Student: A phenylalanine in one loop of the target, a CENP-V/GFA domain-containing protein, has minibinder side chains gathered around it, and I want to understand the site it belongs to.

The target sequence is MPDLPATGSCRCGALQVEVSAPPIMTAACHCRGCQKMSASAFSLTAMVPARGFRVVSGTPVQGGIKGPVCSHFHCAACFAWVFTRITGMEDLVNIRPVMFDRPAWCEPFIETLCAEKLPWFTTPARHHFDGFPPEDRFAGLMAEFADAMAGRL

The starting binder is GLTAAEKIIGIAVWALAMGDEEYLYEQIEKQLKNLSEEEREEFMKELIEFLSKRYPEFLKEFLKRQ

Co-folded model of the target and the binder:
């Protein structure tokens, strides 16, 4: 079993976070907004239970595109995007899994907004959506993730 | 087939769970552009009913943008 809790940090080390429950989903989003937010071909997300997430040092600040629903938190010193909280979904936190030394957390299981994907790029994701999955796939995809990724997280 | 509102409702949980609320605003605008005035009224009624119960802060910001 992988060791928990795990500590992750921004690029400069000033903002440190801890995850004490394994991710329940991993994803790459190819939308143009995610490309701009990540300065990359896609954003990588691991969804973790909020009960298993805490900031252990540093002061996160809101950055990126701001709205009343999605709050994107960054390191105040180096501005690395580290996690996102979503109003109305307080039982989840979206982390940037690259902030942790956990390669399996970085492997996307699903990929979304493939309609906007850079054409030369591929991922090992098992599920590919031109947009987002429909809501009725939520429980099923979570169950498939748990089965496929058991022991690797 | 799904109504325009059902299409938005159907993807809302994942779009928000992935932290992409701006995509939802864009898709709502896309649907509105393609609807007749009568269809827009029904679309807005269904959408507001759903959002007011599930995502009231999203609804509040969406209405400000209109």
């Amino acid at each position: 079993m992988p060791d928990l809790p795990a500590t992750g940090s921004c690029r400069c080390g000033a903002l440190q976070v801890e995850v004490s429950a394994p991710p329940i989903m991993t994803a790459a989003c190819h939308c143009r907004g995610c490309q701009k937010m990540s300065a990359s071909a896609f954003s990588l997300t691991a969804m973790v239970p909020a009960r298993g997430f805490r900031v252990v040092s540093g002061t996160p600040v809101q950055g990126g595109i701001k709205g009343p629903v999605c709050s994107h938190f960054h390191c105040a010193a180096c501005f690395a995007w580290v996690f996102t909280r979503i109003t109305g979904m307080e039982d989840l936190v979206n982390i940037r899994p690259v902030m942790f030394d956990r390669p399996a957390w970085c492997e996307p299981f699903i990929e979304t907004l493939c309609a906007e994907k850079l054409p030369w790029f591929t991922t090992p994701a098992r599920h590919h959506f031109d947009g987002f999955p429909p809501e009725d796939r939520f429980a099923g995809l979570m169950a498939e993730f748990a089965d496929a990724m058991a022991g690797r997280l | 087939g799904l109504t325009a509102a059902e299409k938005i409702i159907g993807i809302a949980v994942w779009a928000l769970a992935m932290g992409d609320e701006e995509y939802l605003y864009e898709q709502i605008e896309k649907q509105l552009k393609n609807l007749s005035e009568e269809e827009r009224e029904e679309f807005m009624k269904e959408l507001i009913e759903f959002l007011s119960k599930r995502y009231p802060e999203f609804l509040k910001e969406f209405l400000k943008r209109q």

Tutor: That is target F132, which meets binder I11, W14, A15, M18, D20 and Y23. The binder's first helix also lies against target M47, M89 and F138, while its second and fourth helices reach the target stretch from I65 to C70. All the structures and effects we discuss come from computer predictions, not from measurements.

Student: The first mutant combines N34K and Y55H. Binder N34, in helix 2, has no lasting contact with the target, and Y55, in a loop, rests on target M89. What happens?

Tutor: The pair is predicted to be tolerated, with no real gain, so the starting design remains the running best. K34 also finds no partner, and H55 only grazes M89. The tyrosine's contact seems to be dispensable.

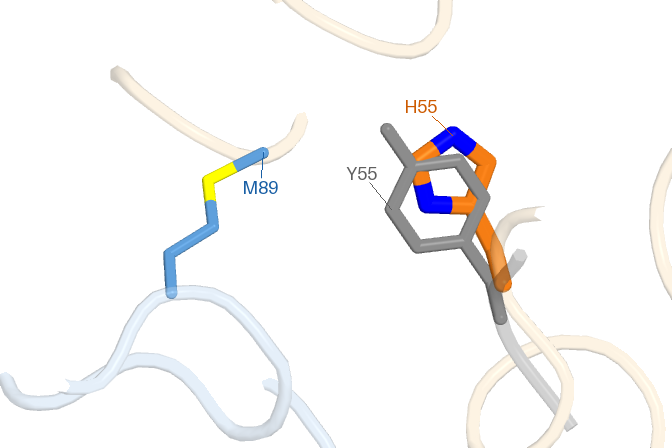
Y55H is shown beside target M89, with the old side chain in gray, the new one in orange and the target in blue. Here and below, any dashes link polar atoms that lie close in one sampled model; only those that persist from model to model count as bonds in the text.

Student: Next are W14F and A17V in helix 1. W14 lies among target M25, M47, I110, F132, P133, F138 and L141. A17 touches target M89, and its backbone hydrogen-bonds to target N94.

Tutor: This mutant is predicted to impair binding. It has no reliable placement on the target, so its contacts cannot be read. A smaller ring may underfill the broad hydrophobic pocket around W14, but either change could be responsible.

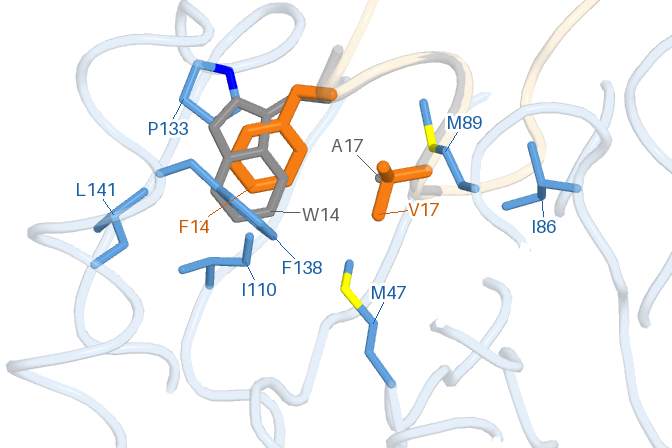
W14F and A17V appear with target M47, I86, M89, I110, P133, F138 and L141.

Student: What about E21F in helix 2? The glutamate lies against target G67, V69 and C70 and hydrogen-bonds to the backbone of the latter two.

Tutor: The calculation disfavors it, and the docking becomes uncertain. A carboxylate can accept hydrogen bonds from backbone amides and a phenyl ring cannot, so the binder probably loses an anchor.

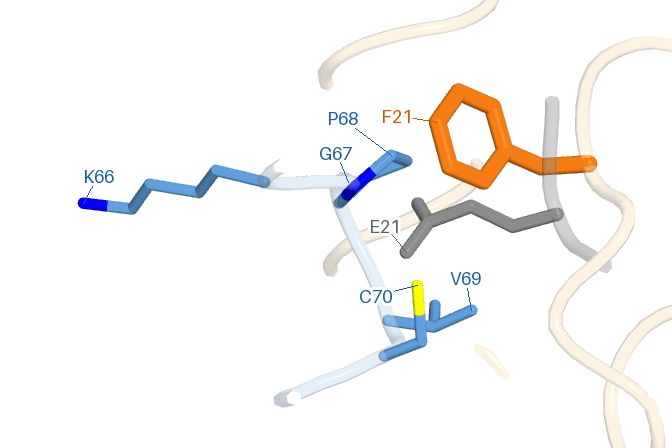
E21F is drawn with target K66 through C70.

Student: Suppose helix 1 takes I11Y and M18T. I11 touches target F132, and M18 reaches target A27, M47 and F132.

Tutor: That is predicted to destabilize the complex greatly, leaving no dependable pose. Threonine is short, branched and less suited to a helix than methionine, while tyrosine may crowd F132. Their effects cannot be separated here.

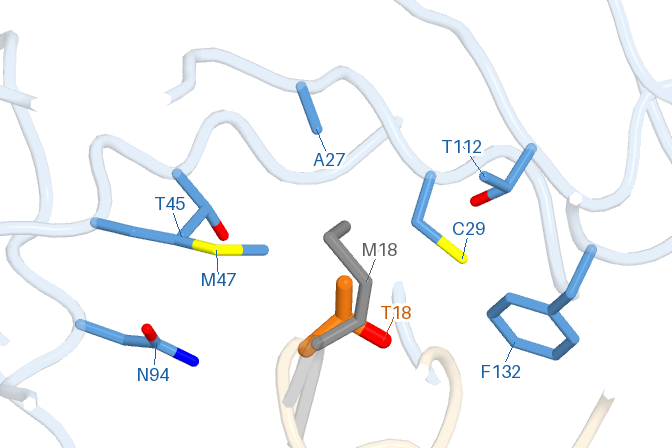
M18T is shown among target A27, C29, T45, M47, N94, T112 and F132.

Student: How does E21M fare, replacing the same glutamate that bonds to the backbone of target V69 and C70?

Tutor: It underperforms the running best in silico by a wide margin, and where it sits is unclear. Methionine is long and flexible like glutamate, which suggests that reach alone cannot replace the carboxylate.

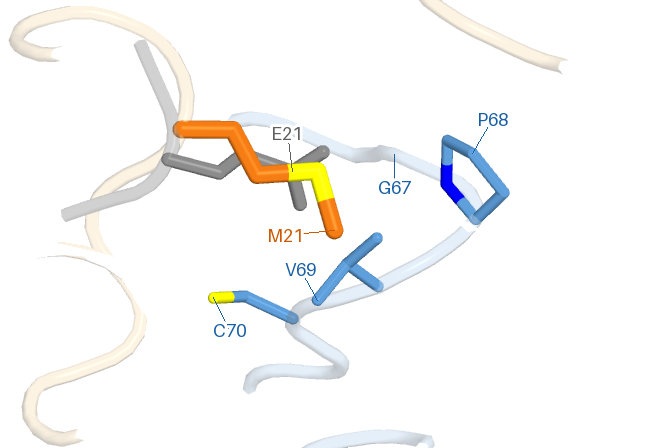
E21M is laid onto the earlier design's pose beside target G67, P68, V69 and C70.

Student: Then comes L16Q, in helix 1. The leucine only brushes target V69, C70, I86 and M89.

Tutor: The change is predicted to be very damaging, and no clear binding mode emerges. Such light contacts hardly explain it. Perhaps the leucine supports the binder's own fold, or lies somewhere too sheltered for a polar amide.

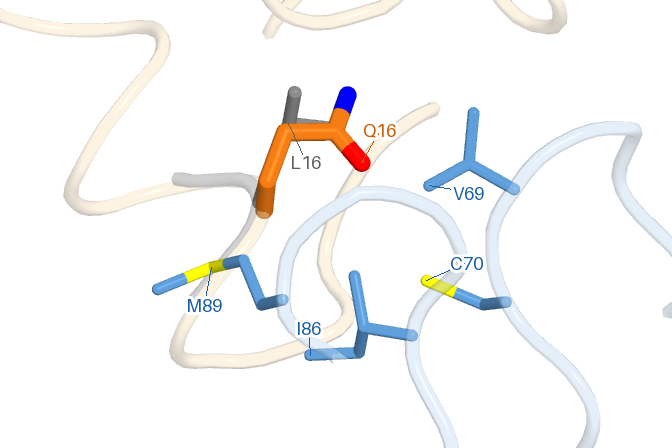
L16Q appears near target V69, C70, I86 and M89.

Student: And W14L alone, in the pocket that includes target M47, I110, F138 and L141?

Tutor: It is predicted to impair binding, with no trustworthy pose to inspect. This time the loss belongs to position 14. Leucine is hydrophobic too, so the pocket probably needs the size and shape of the indole ring.

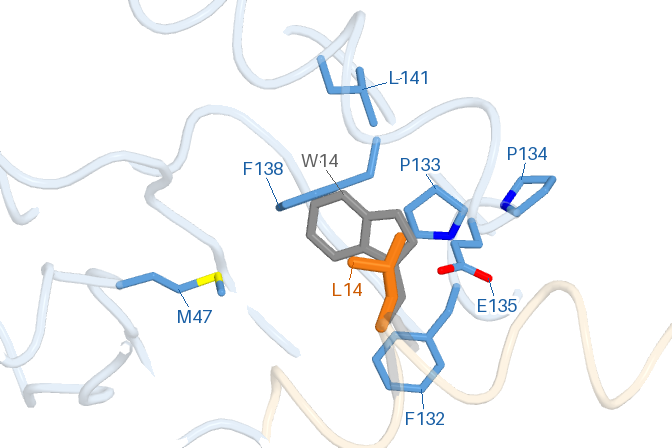
W14L is drawn with target M47, F132 through E135, F138 and L141.

Student: What does A17S do, at the alanine that touches target M89 and bonds through its backbone to N94?

Tutor: Serine is disfavored by the calculation, and the binder's position is left in doubt. Its backbone could form the same bond, so the likelier cost is a hydroxyl in greasy surroundings, or a less stable helix.

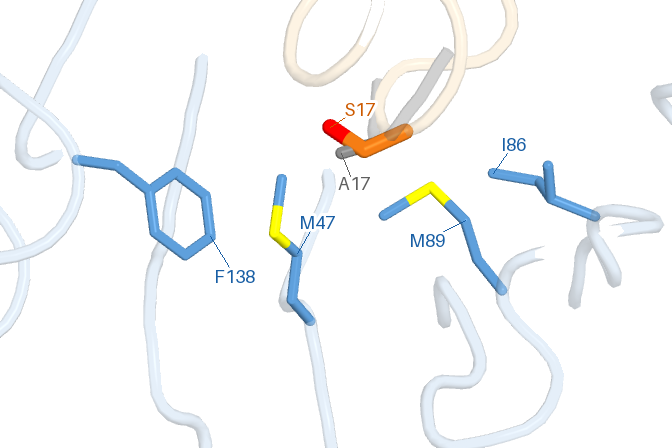
A17S is shown with target M47, I86, M89 and F138.

Student: Now take I11Y with A15Y. Both original residues sit in helix 1 against target F132.

Tutor: Together they are predicted to impair binding severely, and the complex has no well-defined arrangement. There may be too little room for the added rings. Both mutants carrying I11Y fare badly, but neither isolates it.

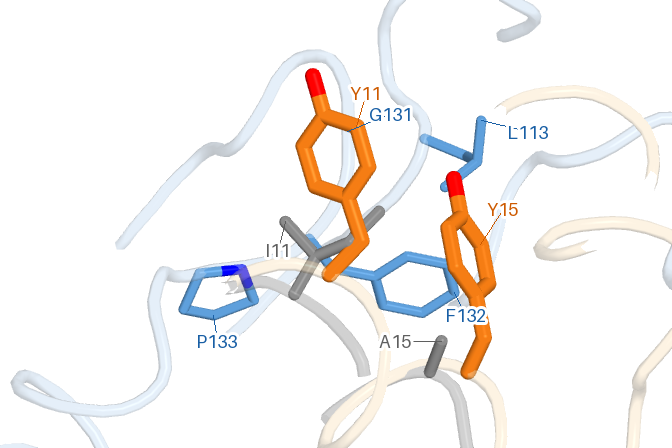
I11Y and A15Y are laid onto the earlier design's pose near target L113, G131, F132 and P133.

Student: What of G19Y with F58R? G19, in the loop after helix 1, skims target C70, H72, I86 and N94. F58, in helix 4, leans on target V69.

Tutor: The calculation strongly disfavors them and gives no credible placement. Glycine permits tight turns that tyrosine may strain, and arginine puts a charge where a hydrophobic contact was. Either could account for the loss.

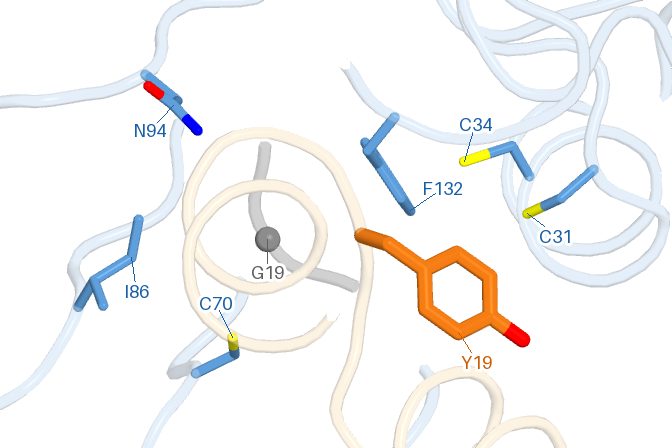
G19Y is laid onto the earlier design's pose among target C31, C34, C70, I86, N94 and F132.

Student: Y23L changes a helix 2 residue that rests on target L113 and F132. What is the result?

Tutor: It underperforms in silico, without a settled pose, so the starting design is still the running best. Leucine may be unable to match the tyrosine's reach or its aromatic contact with F132.

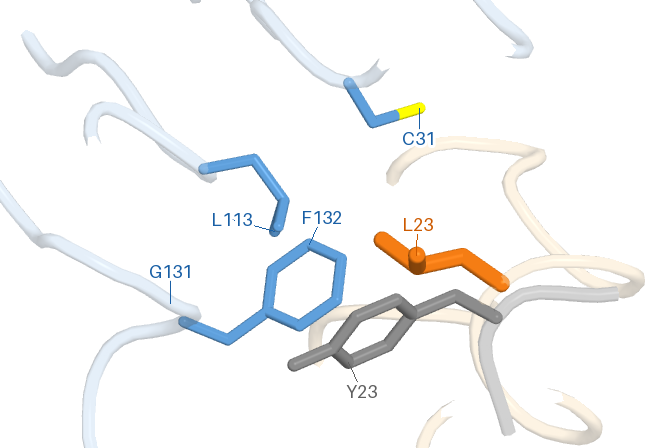
Y23L appears with target C31, L113, G131 and F132.

Student: Next are V13F and A17L in helix 1. V13 touches target E135 and F138, and A17 is the alanine beside target M89.

Tutor: This pair is predicted to improve binding greatly, and it becomes the running best. F13 keeps E135 and F138 and adds M89. L17 keeps M89 and the backbone bond to N94 while reaching target M47 and F138. Binder D20 loses its contact with F132. The larger side chains probably fill spare hydrophobic space, though neither can take the credit alone.

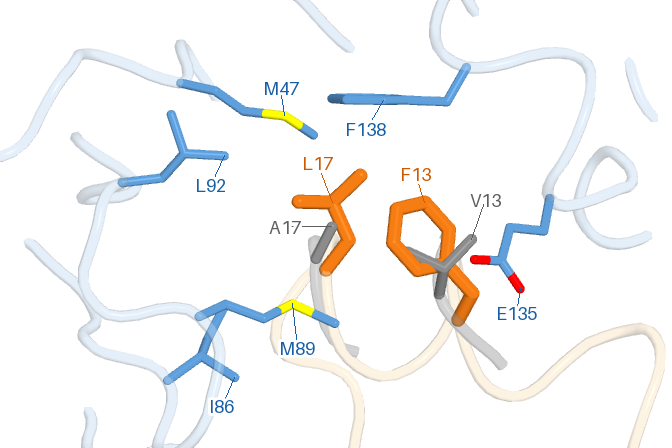
V13F and A17L are shown with target M47, I86, M89, L92, E135 and F138.

Student: With F13 and L17 carried forward, what do A15I and R54K do? A15 touches target F132, and R54, in helix 3, forms a salt bridge with target E135.

Tutor: They are predicted to be tolerated but bring no advantage, so neither is kept. I15 still meets F132, K54 preserves the salt bridge, and binder G10 regains a backbone hydrogen bond to E135 also seen in the starting design. Each replacement seems to do its predecessor's job.

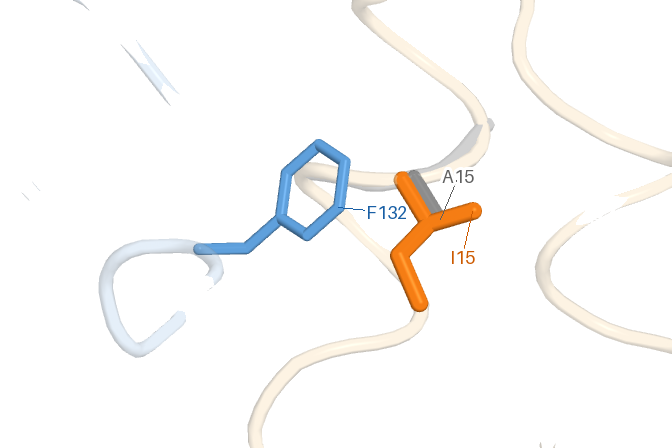
A15I is drawn beside target F132.

Student: How about E21L on this running best? The glutamate still contacts target G67 and bonds to the backbone of V69 and C70.

Tutor: It is predicted to destabilize the complex. L21 touches V69 and C70, but the hydrogen bonds and the G67 contact disappear. Binder F58 leaves V69, although L16 settles against target M89. As with phenylalanine and methionine, hydrophobic contact apparently cannot repay the lost bonds.

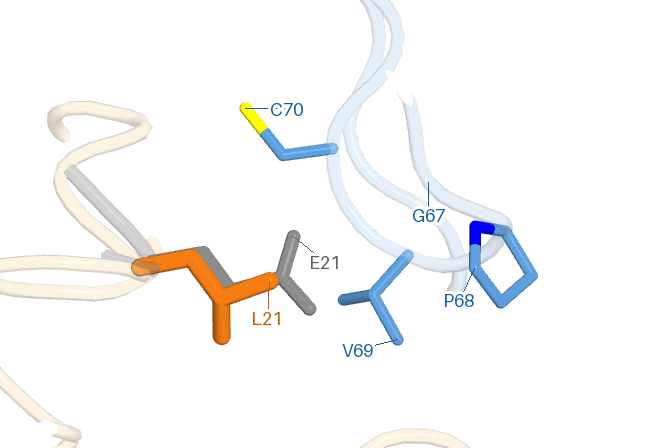
E21L is shown against target G67, P68, V69 and C70.

Student: Another mutant pairs M18Q with E21V. Here M18 lies on target A27 and F132, and E21 has those same backbone bonds.

Tutor: This one heavily underperforms in silico. Q18 keeps F132, trades A27 for M47 and hydrogen-bonds to target T112, while V21 touches only C70. Binder D20 returns to F132, and F58 loses V69. Removing the glutamate plausibly contributes, and burying a polar amide may add a cost despite its new bond.

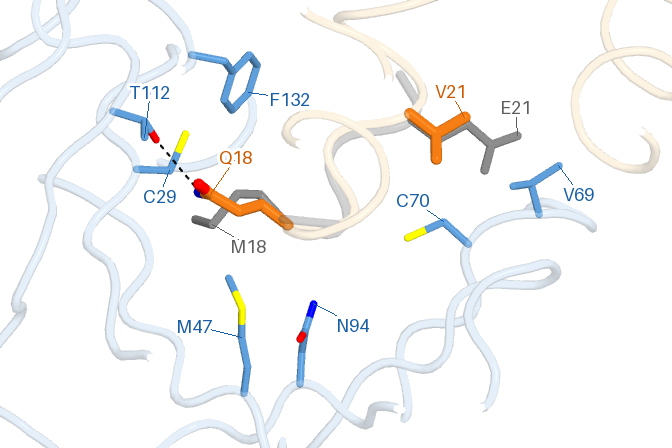
M18Q and E21V appear with target C29, M47, V69, C70, N94, T112 and F132.

Student: What happens with F62L? That helix 4 residue has no persistent contact with the target.

Tutor: It is predicted to be advantageous, and joins F13 and L17 in the running best. L62 makes no lasting contact either, so the interface does not explain the gain. Leucine might let helix 4 fit better against the rest of the binder.

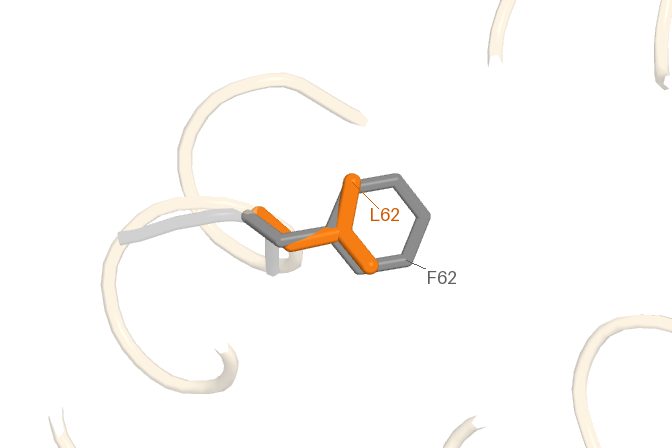
F62L is shown with no target residue close enough to be drawn.

Student: And G19H, at the loop glycine that lightly meets target C70, H72, I86 and N94?

Tutor: The calculation disfavors it, and it is not kept. H19 lies against target H72, W81, T84 and N94, hydrogen-bonding to N94. Binder D20 gains target C31, and E21 and E57 gain target P68, while E22 loses target I65. The added contacts do not explain the decline; loop strain or the cost of burying histidine may outweigh them.

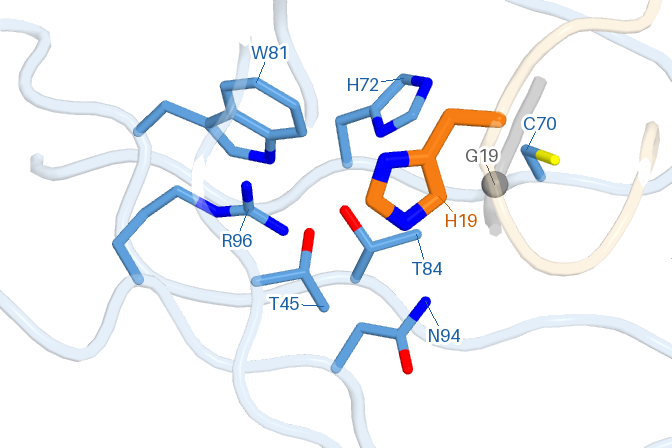
G19H is drawn among target T45, C70, H72, W81, T84, N94 and R96.

Student: Which design comes out best overall?

Tutor: The one carrying V13F, A17L and F62L, which far outperforms the start in silico and has a confidently predicted interface.

Its sequence is GLTAAEKIIGIAFWALLMGDEEYLYEQIEKQLKNLSEEEREEFMKELIEFLSKRYPEFLKELLKRQ

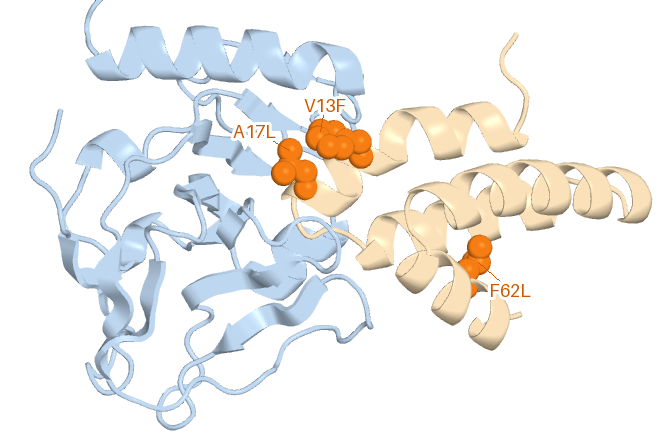
The whole final complex shows the target in pale blue and the binder in pale orange, with the side chains of V13F, A17L and F62L as orange spheres.

Student: So what does this target want from a binder?

Tutor: The predictions favor a large hydrophobic face on helix 1. That means tryptophan at 14 for the pocket lined by target I110, P133, F138 and L141, and phenylalanine at 13 together with leucine at 17 over target M47, M89 and F138. Binder I11, A15, M18 and an aromatic Y23 surround target F132. They also favor glutamate at 21 for the backbone of target V69 and C70, and accept arginine or lysine at 54 opposite target E135. Away from the interface, leucine is preferred to phenylalanine at 62.

They argue against hydrophobic replacements at 21, leucine at 14 or 23, glutamine at 16, serine at 17 and bulky rings in place of G19. Tyrosines at 11 and 15 and polar residues at 18 also look risky, although that evidence comes only from combined changes.